Single edits to a minibinder against a NifU family protein

The target was the SUF system NifU family Fe-S cluster assembly protein from Chloroflexota.

Target sequence: MSGLYKEHILDHYANPRNWGRLDSPDIAADADDPSCGDQVHLEIDLDSDGRVAQVAFEGEGCIISMASTSLFTEYIKGKTVAELEAISEDDVLRVLNAPVGSGRRRCALTPLRALQAGLREYRERAQRDAKNN

Starting binder sequence: SRYLEEFKEEVERYARDDEDAALEAVERLIDAAEGAGEDYLDEIREIAEILLRYVARYDGNMRLRSLRREMESLEDIILVLSYLRYVLRRRRQ

A model of the two together, with the target as the first chain:
Amino acid sequence: MSGLYKEHILDHYANPRNWGRLDSPDIAADADDPSCGDQVHLEIDLDSDGRVAQVAFEGEGCIISMASTSLFTEYIKGKTVAELEAISEDDVLRVLNAPVGSGRRRCALTPLRALQAGLREYRERAQRDAKNN
Amino acid sequence: SRYLEEFKEEVERYARDDEDAALEAVERLIDAAEGAGEDYLDEIREIAEILLRYVARYDGNMRLRSLRREMESLEDIILVLSYLRYVLRRRRQ
């Protein structure tokens, strides 16, 4: 295990990027991991072109889940909703860029689960709005 | 091992109330874990849990104690110890 990868992970754990809440997010969702008690709340604002303009998160969890979420919030900036929907588990693990044992894989993927839940709600709301017009 | 049993006694005697001793112990435990690790996983975890409790008390951060649940593998233990090192180093400044 390389000391360089540990410093990167520790930096994102100790100094999470985009920590906080947005005023009126376009997308908001939670994910948790019942096995270790991880909780992540993710919020996203979209610009007029439908791209991620601002991201925020808060949470509590293991070193891997918090560092992964911090990295994830940087990764998704500028993406369209379609690009967000296309993010795979392998994409998230590549962004984390650290060896993750099988016991920590679920922790690493917590931000993706939060995003997927938020995108599901966002699509359902958009469909309701289209019907009412 | 005999070395790790003696080291554990040193940690309990000196690192409990001395932050510089705790930092030195964390650094020594990381080296031991990286060098000999898997054969001594349970002994290394036990010492790491002791150091976790001491550092949580120094920092006044009871949530650090939840990291005990994150010490299943040797890689997990080294990551937690590396964070304890980070905390102790920041406190020295």
């Amino acid at each position: 295990m390389s000391g360089l990868y540990k410093e990167h992970i520790l930096d994102h754990y100790a100094n999470p990027r985009n920590w906080g809440r947005l005023d009126s997010p376009d997308i908001a969702a939670d994910a948790d991991d019942p096995s270790c008690g991880d909780q992540v709340h993710l919020e996203i604002d979209l610009d007029s072109d439908g791209r991620v303009a601002q991201v925020a998160f808060e949470g509590e969890g293991c070193i891997i889940s918090m560092a992964s979420t911090s990295l994830f919030t940087e990764y998704i900036k500028g993406k369209t909703v379609a690009e967000l929907e296309a993010i795979s588990e392998d994409d998230v693990l590549r962004v984390l860029n650290a060896p993750v044992g099988s016991g920590r894989r679920r922790c690493a993927l917590t931000p993706l689960r939060a995003l997927q839940a938020g995108l599901r709600e966002y699509r359902e709301r958009a469909q309701r709005d289209a019907k009412n017009n | 091992s005999r070395y790790l049993e003696e080291f554990k006694e040193e940690v309990e005697r000196y690192a409990r109330d001395d932050e510089d001793a705790a930092l030195e112990a964390v650094e020594r435990l990381i080296d031991a874990a990286e060098g000999a690790g898997e054969d001594y996983l349970d002994e290394i975890r036990e010492i790491a849990e002791i150091l976790l409790r001491y550092v949580a008390r120094y920092d006044g951060n009871m949530r650090l104690r939840s990291l005990r649940r994150e010490m299943e593998s040797l890689e997990d233990i080294i990551l937690v110890l590396s964070y304890l090192r980070y905390v102790l180093r920041r406190r020295r400044q």

Every structure and every effect on binding described here was predicted by computer rather than measured.

1. The first mutant changed binder Leu79 to Glu, in helix 5, and predicted affinity stayed about level. Leucine had rested against the target's Ile63 and Ile64, whereas glutamate touched Tyr5 and Ile63. The binder also shifted, with its Arg63 gaining a hydrogen bond to the backbone of target Tyr13 and its Glu70 settling against target Ile63. That adjustment may have offset the cost of putting a charge on a hydrophobic patch. The starting design remained the current lead.

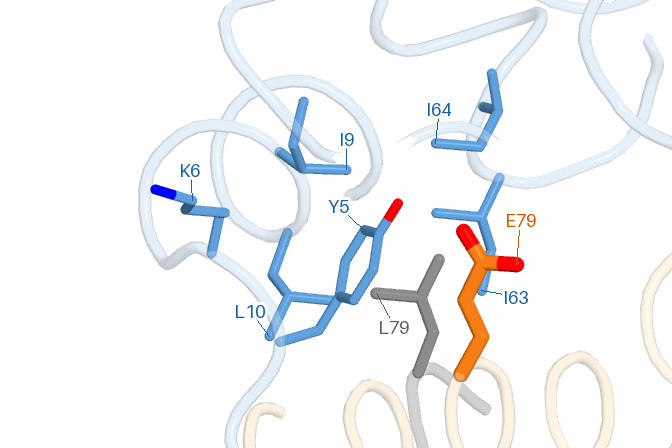
Leu79 to Glu, with the old side chain in gray, the new one in orange, and target residues including Tyr5, Ile63 and Ile64 in blue. Only one of the repeated predictions is pictured each time, with dashes for its possible hydrogen bonds; the discussion ignores those that don't recur across predictions.

2. Changing binder Asp76 to Glu, also in helix 5, made little difference to predicted affinity. Both acids formed a salt bridge with target Arg104. The longer glutamate also lay against that arginine, and binder Leu79 reached target Lys6, but these additions brought no clear benefit. The site seemed to accept a negative charge at either length, and the edit was not kept.

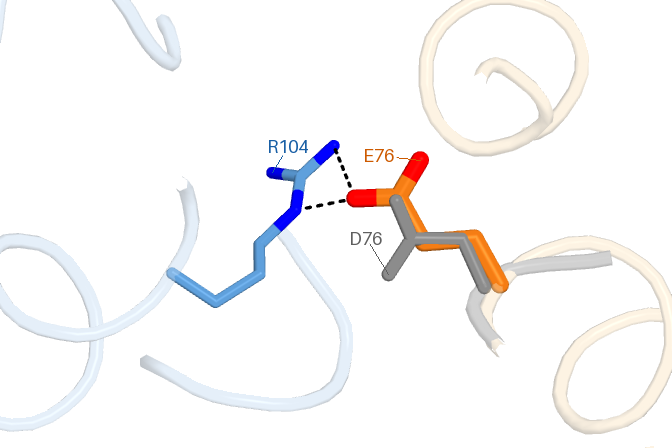
Asp76 to Glu, shown with target Arg104.

3. Predicted affinity rose with the edit of binder Arg85 to Tyr, in helix 5. Arginine had made no lasting contact, while tyrosine lay against Met1 and Leu4 at the start of the target chain. Binder helix 2 joined in, with Glu27 meeting target Met1 and Ile30 meeting target Met1 and Gly3. An aromatic ring probably gave the loop's nonpolar side chains a better surface to rest on than a flexible, charged arginine did. This mutant became the current lead.

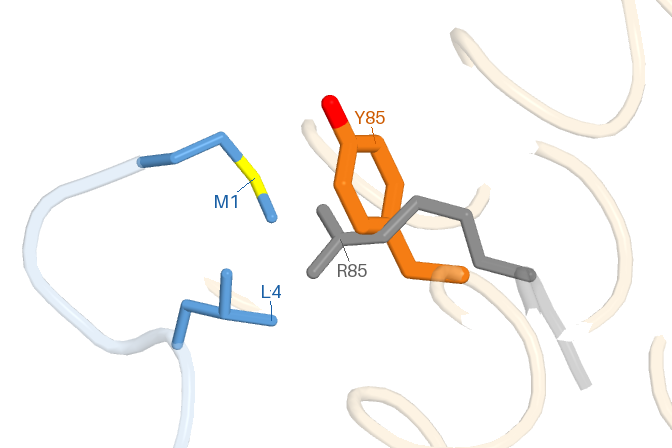
Arg85 to Tyr, shown with target Met1 and Leu4.

4. Binder Leu79 to Glu was tried again, now alongside Tyr85, and predicted affinity fell sharply. In the current lead, leucine touched target Tyr5, Ile63 and Ile64. Glutamate lost Ile64, although it added a hydrogen bond to Tyr5 and a salt bridge to target Arg104. Some contacts formed elsewhere, but the losses included hydrogen bonds from binder Glu70 and Ser82 to the target backbone. Perhaps this interface was less able than the starting one to adjust around a charge, so the same edit cost far more. Leucine stayed.

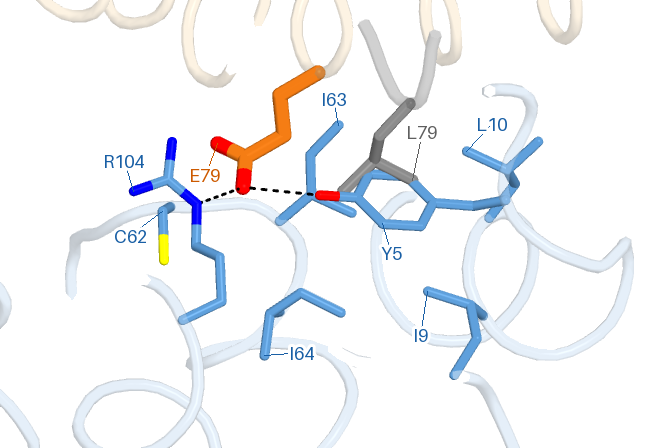
Leu79 to Glu among target residues including Tyr5, Ile63, Ile64 and Arg104.

5. The edit of binder Tyr86 to Ala, in helix 5, brought a large fall in predicted affinity. Tyrosine had stretched across target Leu10, Asp11 and Ala14 and hydrogen bonded to Asn15. Alanine kept no stable contact, and binder Ile30 and Glu34 also lost contacts near the target's N terminus. A methyl group was presumably far too small to cover that face of the target helix. The mutant was dropped.

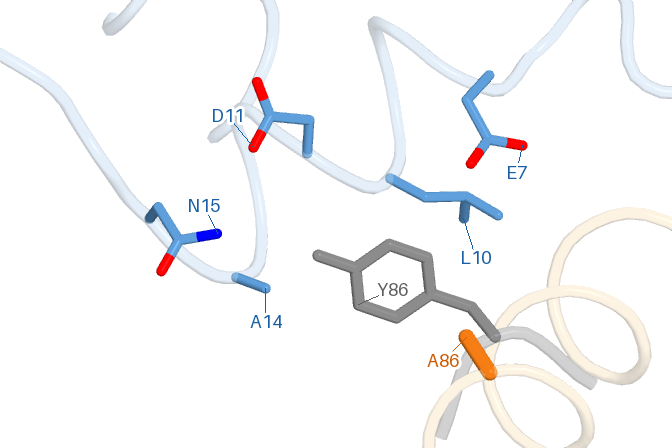
Tyr86 to Ala, shown with target Glu7, Leu10, Asp11, Ala14 and Asn15.

6. With binder Tyr83 to Gln, one turn earlier in helix 5, predicted affinity fell. Tyrosine had leaned on target Leu10 and Tyr13. Glutamine kept both neighbors, reached target Ile63 and hydrogen bonded to the Leu10 backbone. Despite further gains elsewhere, binder Glu70 and Ser82 lost their hydrogen bonds to the target backbone. Those losses, or the poorer match of a polar amide to largely nonpolar neighbors, may have outweighed the additions. The current lead kept Tyr83.

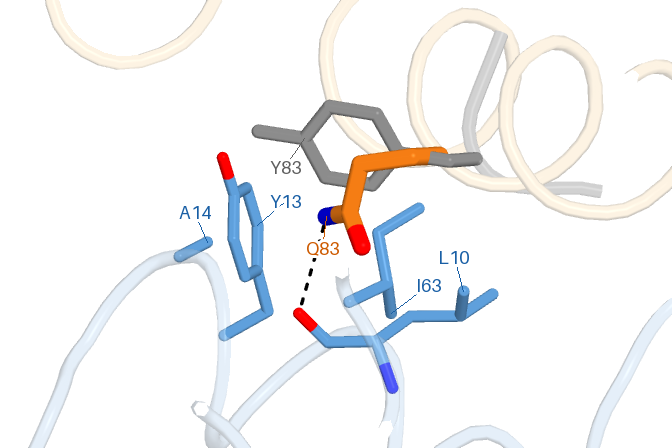
Tyr83 to Gln, shown with target Leu10, Tyr13, Ala14 and Ile63.

7. Next came binder Ser82 to Pro, within helix 5, and predicted affinity fell steeply. Serine had sat against target Tyr5 and Leu10 and hydrogen bonded to the Tyr5 backbone. The mutant could not be placed reliably on the target, so its contacts were unknown. Proline lacks both serine's hydroxyl and the backbone NH that a regular helix needs, so it may have distorted the main binding helix. The edit was discarded.

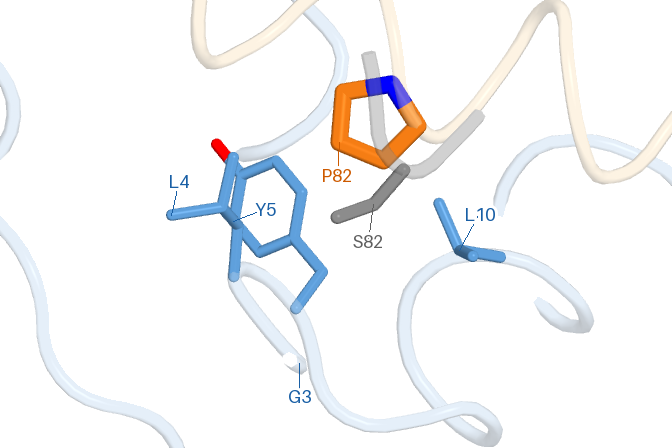
Ser82 to Pro, shown with target Gly3, Leu4, Tyr5 and Leu10.

8. Predicted affinity hardly moved with binder Arg69 to Phe, in helix 4. Both side chains only grazed target Arg104, although binder Glu75 picked up a hydrogen bond to the backbone of target Gly101. The position was probably too peripheral for the exchange of a charge for a ring to matter, and the current lead was unchanged.

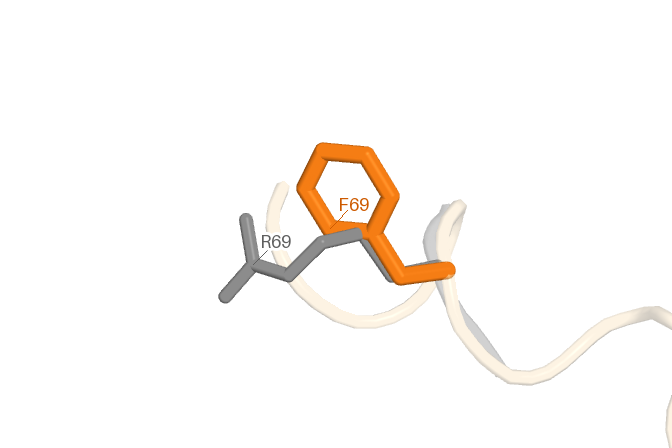
Arg69 to Phe, with no target residue near enough to be drawn.

9. Reversing a charge in helix 2, binder Glu27 to Lys, left predicted affinity about the same. Glutamate had touched target Met1, and lysine found no regular partner. That particular contact therefore appeared to contribute little. The edit was not carried forward.

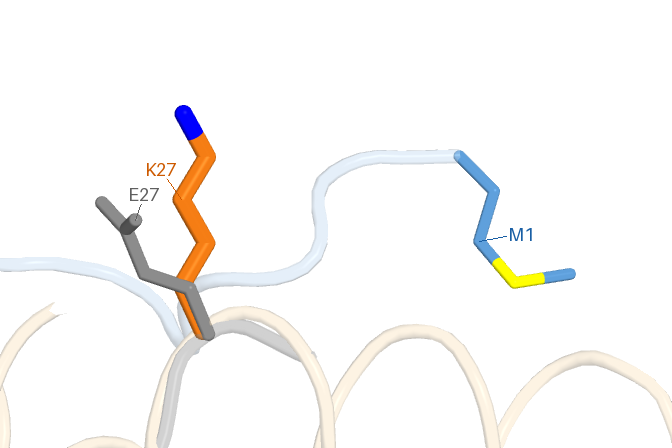
Glu27 to Lys, shown with target Met1.

10. Binder Leu84 to Ile, in helix 5, produced no clear change in predicted affinity. Neither side chain engaged the target consistently, which likely explained why one nonpolar isomer served as well as the other. Binder Arg63 gained a hydrogen bond to the backbone of target Tyr13, and binder Tyr83 reached target Ile63, without evident benefit. Leu84 was retained.

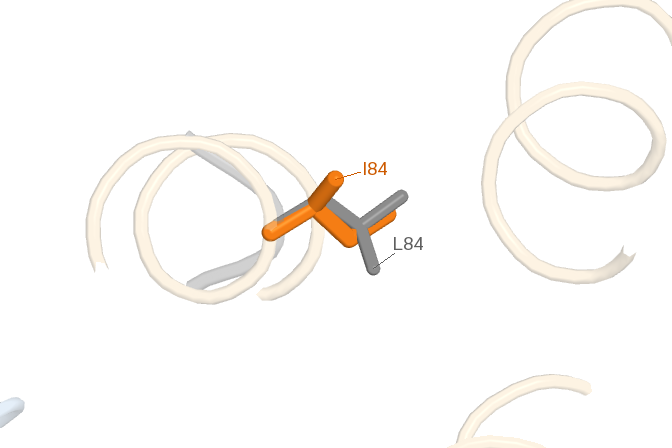
Leu84 to Ile, with no target residue close enough to appear.

11. The mutant carrying binder Ser66 to Gln, in helix 4, showed a rise in predicted affinity. Serine had no persistent contact, but glutamine lay against target Gly61 and hydrogen bonded to its backbone. Binder Glu70 also came to rest against target Ile63. Glycine leaves its backbone relatively accessible, and the longer neutral side chain probably had the reach to use it. This mutant, with both Gln66 and Tyr85, became the current lead.

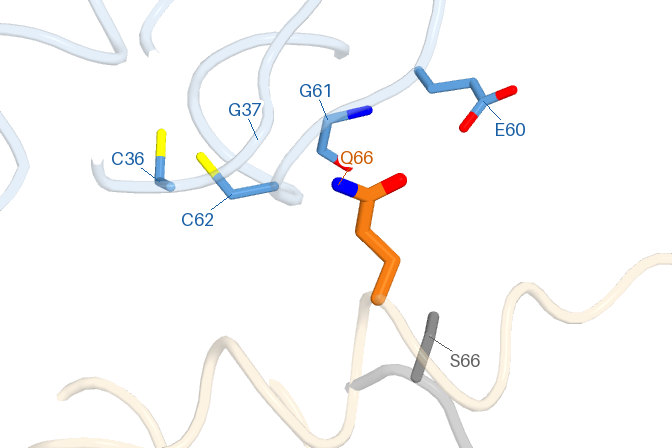
Ser66 to Gln, shown with target Cys36, Gly37, Glu60, Gly61 and Cys62.

12. At the same position, binder Gln66 to Asp made predicted affinity fall. The contact and hydrogen bond with target Gly61 disappeared, and the new carboxylate sat close to the negative charge of target Glu60. The backbone of binder Glu70 also lost a hydrogen bond to target Arg104. Shorter reach and charge repulsion were both plausible causes, and Gln66 stayed.

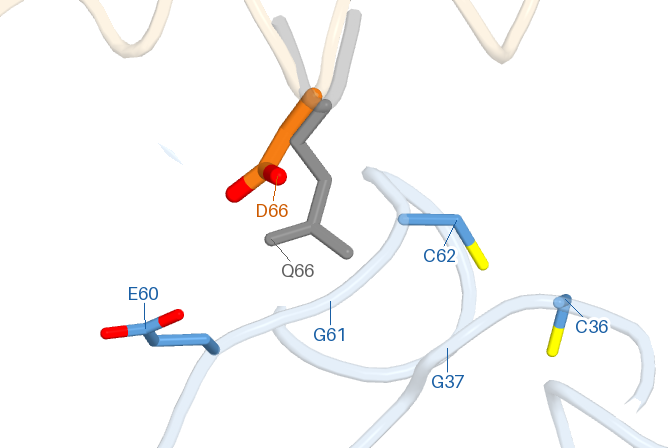
Gln66 to Asp among target residues including Glu60, Gly61 and Cys62.

13. Predicted affinity fell after the edit of binder Asp31 to Phe, in helix 2. Aspartate had only brushed target Met1, and phenylalanine made no sustained contact, so the contacts did not explain the result. Leaving a large nonpolar ring without a partner on the target may have been unfavorable, but that was only a guess. The mutant was set aside.

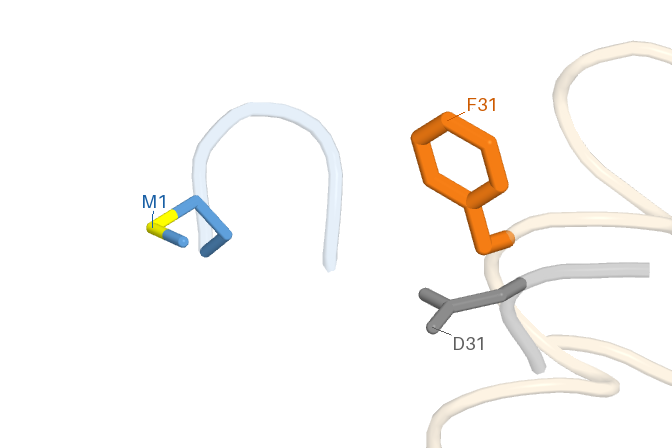
Asp31 to Phe, shown with target Met1.

14. Back in helix 5, binder Leu79 to Met held predicted affinity roughly steady. Methionine touched the same target residues as leucine, namely Tyr5, Ile63 and Ile64, and binder Ser82 gained contact with target Tyr5. The patch seemed to tolerate another nonpolar side chain of similar size. With no clear gain, the current lead kept leucine.

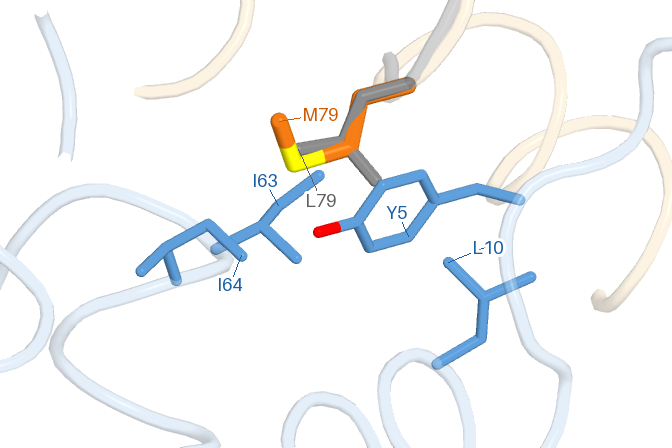
Leu79 to Met, shown with target Tyr5, Leu10, Ile63 and Ile64.

15. Changing binder Tyr86 to Trp caused predicted affinity to fall a long way. In the current lead, tyrosine contacted target Glu7, Leu10, Asp11 and Ala14 and hydrogen bonded to Asp11 and Asn15. Tryptophan retained only Leu10 and Ala14, and binder Ser82 lost its contact with target Leu10. Together with the alanine mutant, this suggested that the site favored tyrosine's particular shape and hydroxyl over bulk alone. Tyr86 was kept.

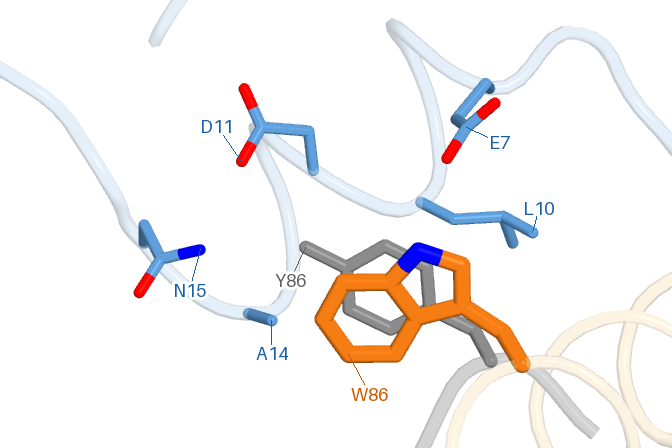
Tyr86 to Trp, shown with target Glu7, Leu10, Asp11, Ala14 and Asn15.

16. With binder Leu79 to Ile, predicted affinity rose. Isoleucine met target Tyr5, Ile63 and Ile64 just as leucine had, and binder Ser82 gained contact with target Tyr5. Methionine had given the same pattern without a rise, so the contacts alone did not account for the difference. Isoleucine's stiffer, beta-branched shape may have fitted the patch more closely. The edit was kept.

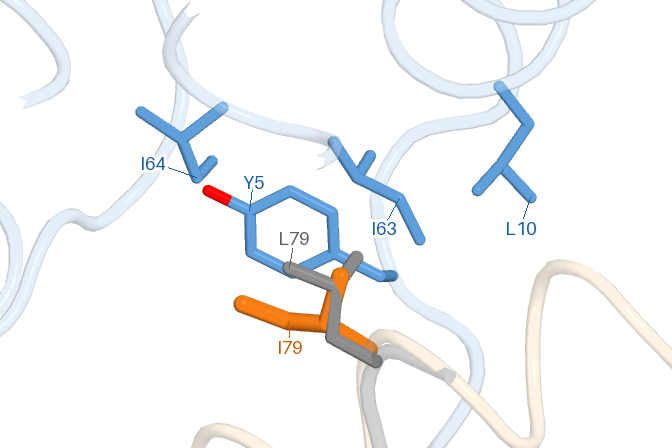
Leu79 to Ile, shown with target Tyr5, Leu10, Ile63 and Ile64.

The best design overall combined Ser66 to Gln, Leu79 to Ile and Arg85 to Tyr, and its predicted affinity was far above that of the start. Its interface was modelled with confidence.

Final binder sequence: SRYLEEFKEEVERYARDDEDAALEAVERLIDAAEGAGEDYLDEIREIAEILLRYVARYDGNMRLRQLRREMESLEDIIIVLSYLYYVLRRRRQ

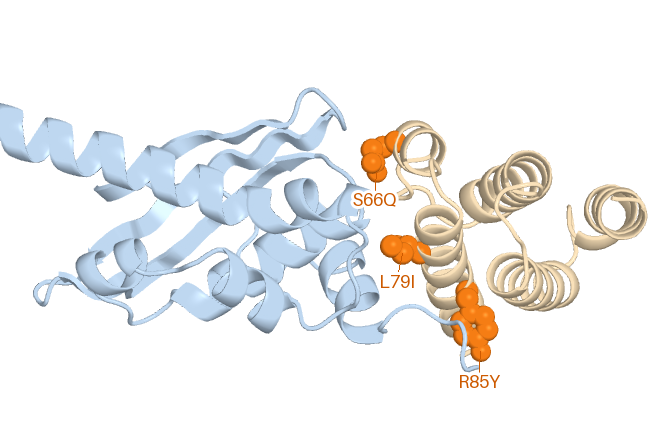
The whole final complex, with the target in pale blue, the binder in pale orange, and binder Gln66, Ile79 and Tyr85 as orange spheres.

For this target, the predictions favored an interface carried mainly by binder helix 5. Position 79 did best with a nonpolar side chain, isoleucine above the others tried, against target Tyr5, Ile63 and Ile64. Binder Ser82 supplied a small hydrogen bonding group beside the backbone of target Tyr5. Tyrosine was preferred at binder position 83, against target Tyr13 and Ile63, and at position 85, against target Leu4. It was strongly preferred at position 86, where it covered target Leu10 and Ala14 and hydrogen bonded to Asp11 and Asn15.

Around that core, the predictions favored a long, neutral, polar side chain at binder position 66 to reach the backbone of target Gly61. The final model also placed binder Leu67 and Glu70 against target Ile63, paired binder Glu72 and Asp76 with target Arg104, and paired binder Arg89 and Arg90 with target Glu7, though no mutant removed those groups to test their worth. On the binder, the predictions argued against proline at 82, alanine or tryptophan at 86, glutamine at 83, aspartate at 66, phenylalanine at 31 and, once Tyr85 was present, glutamate at 79.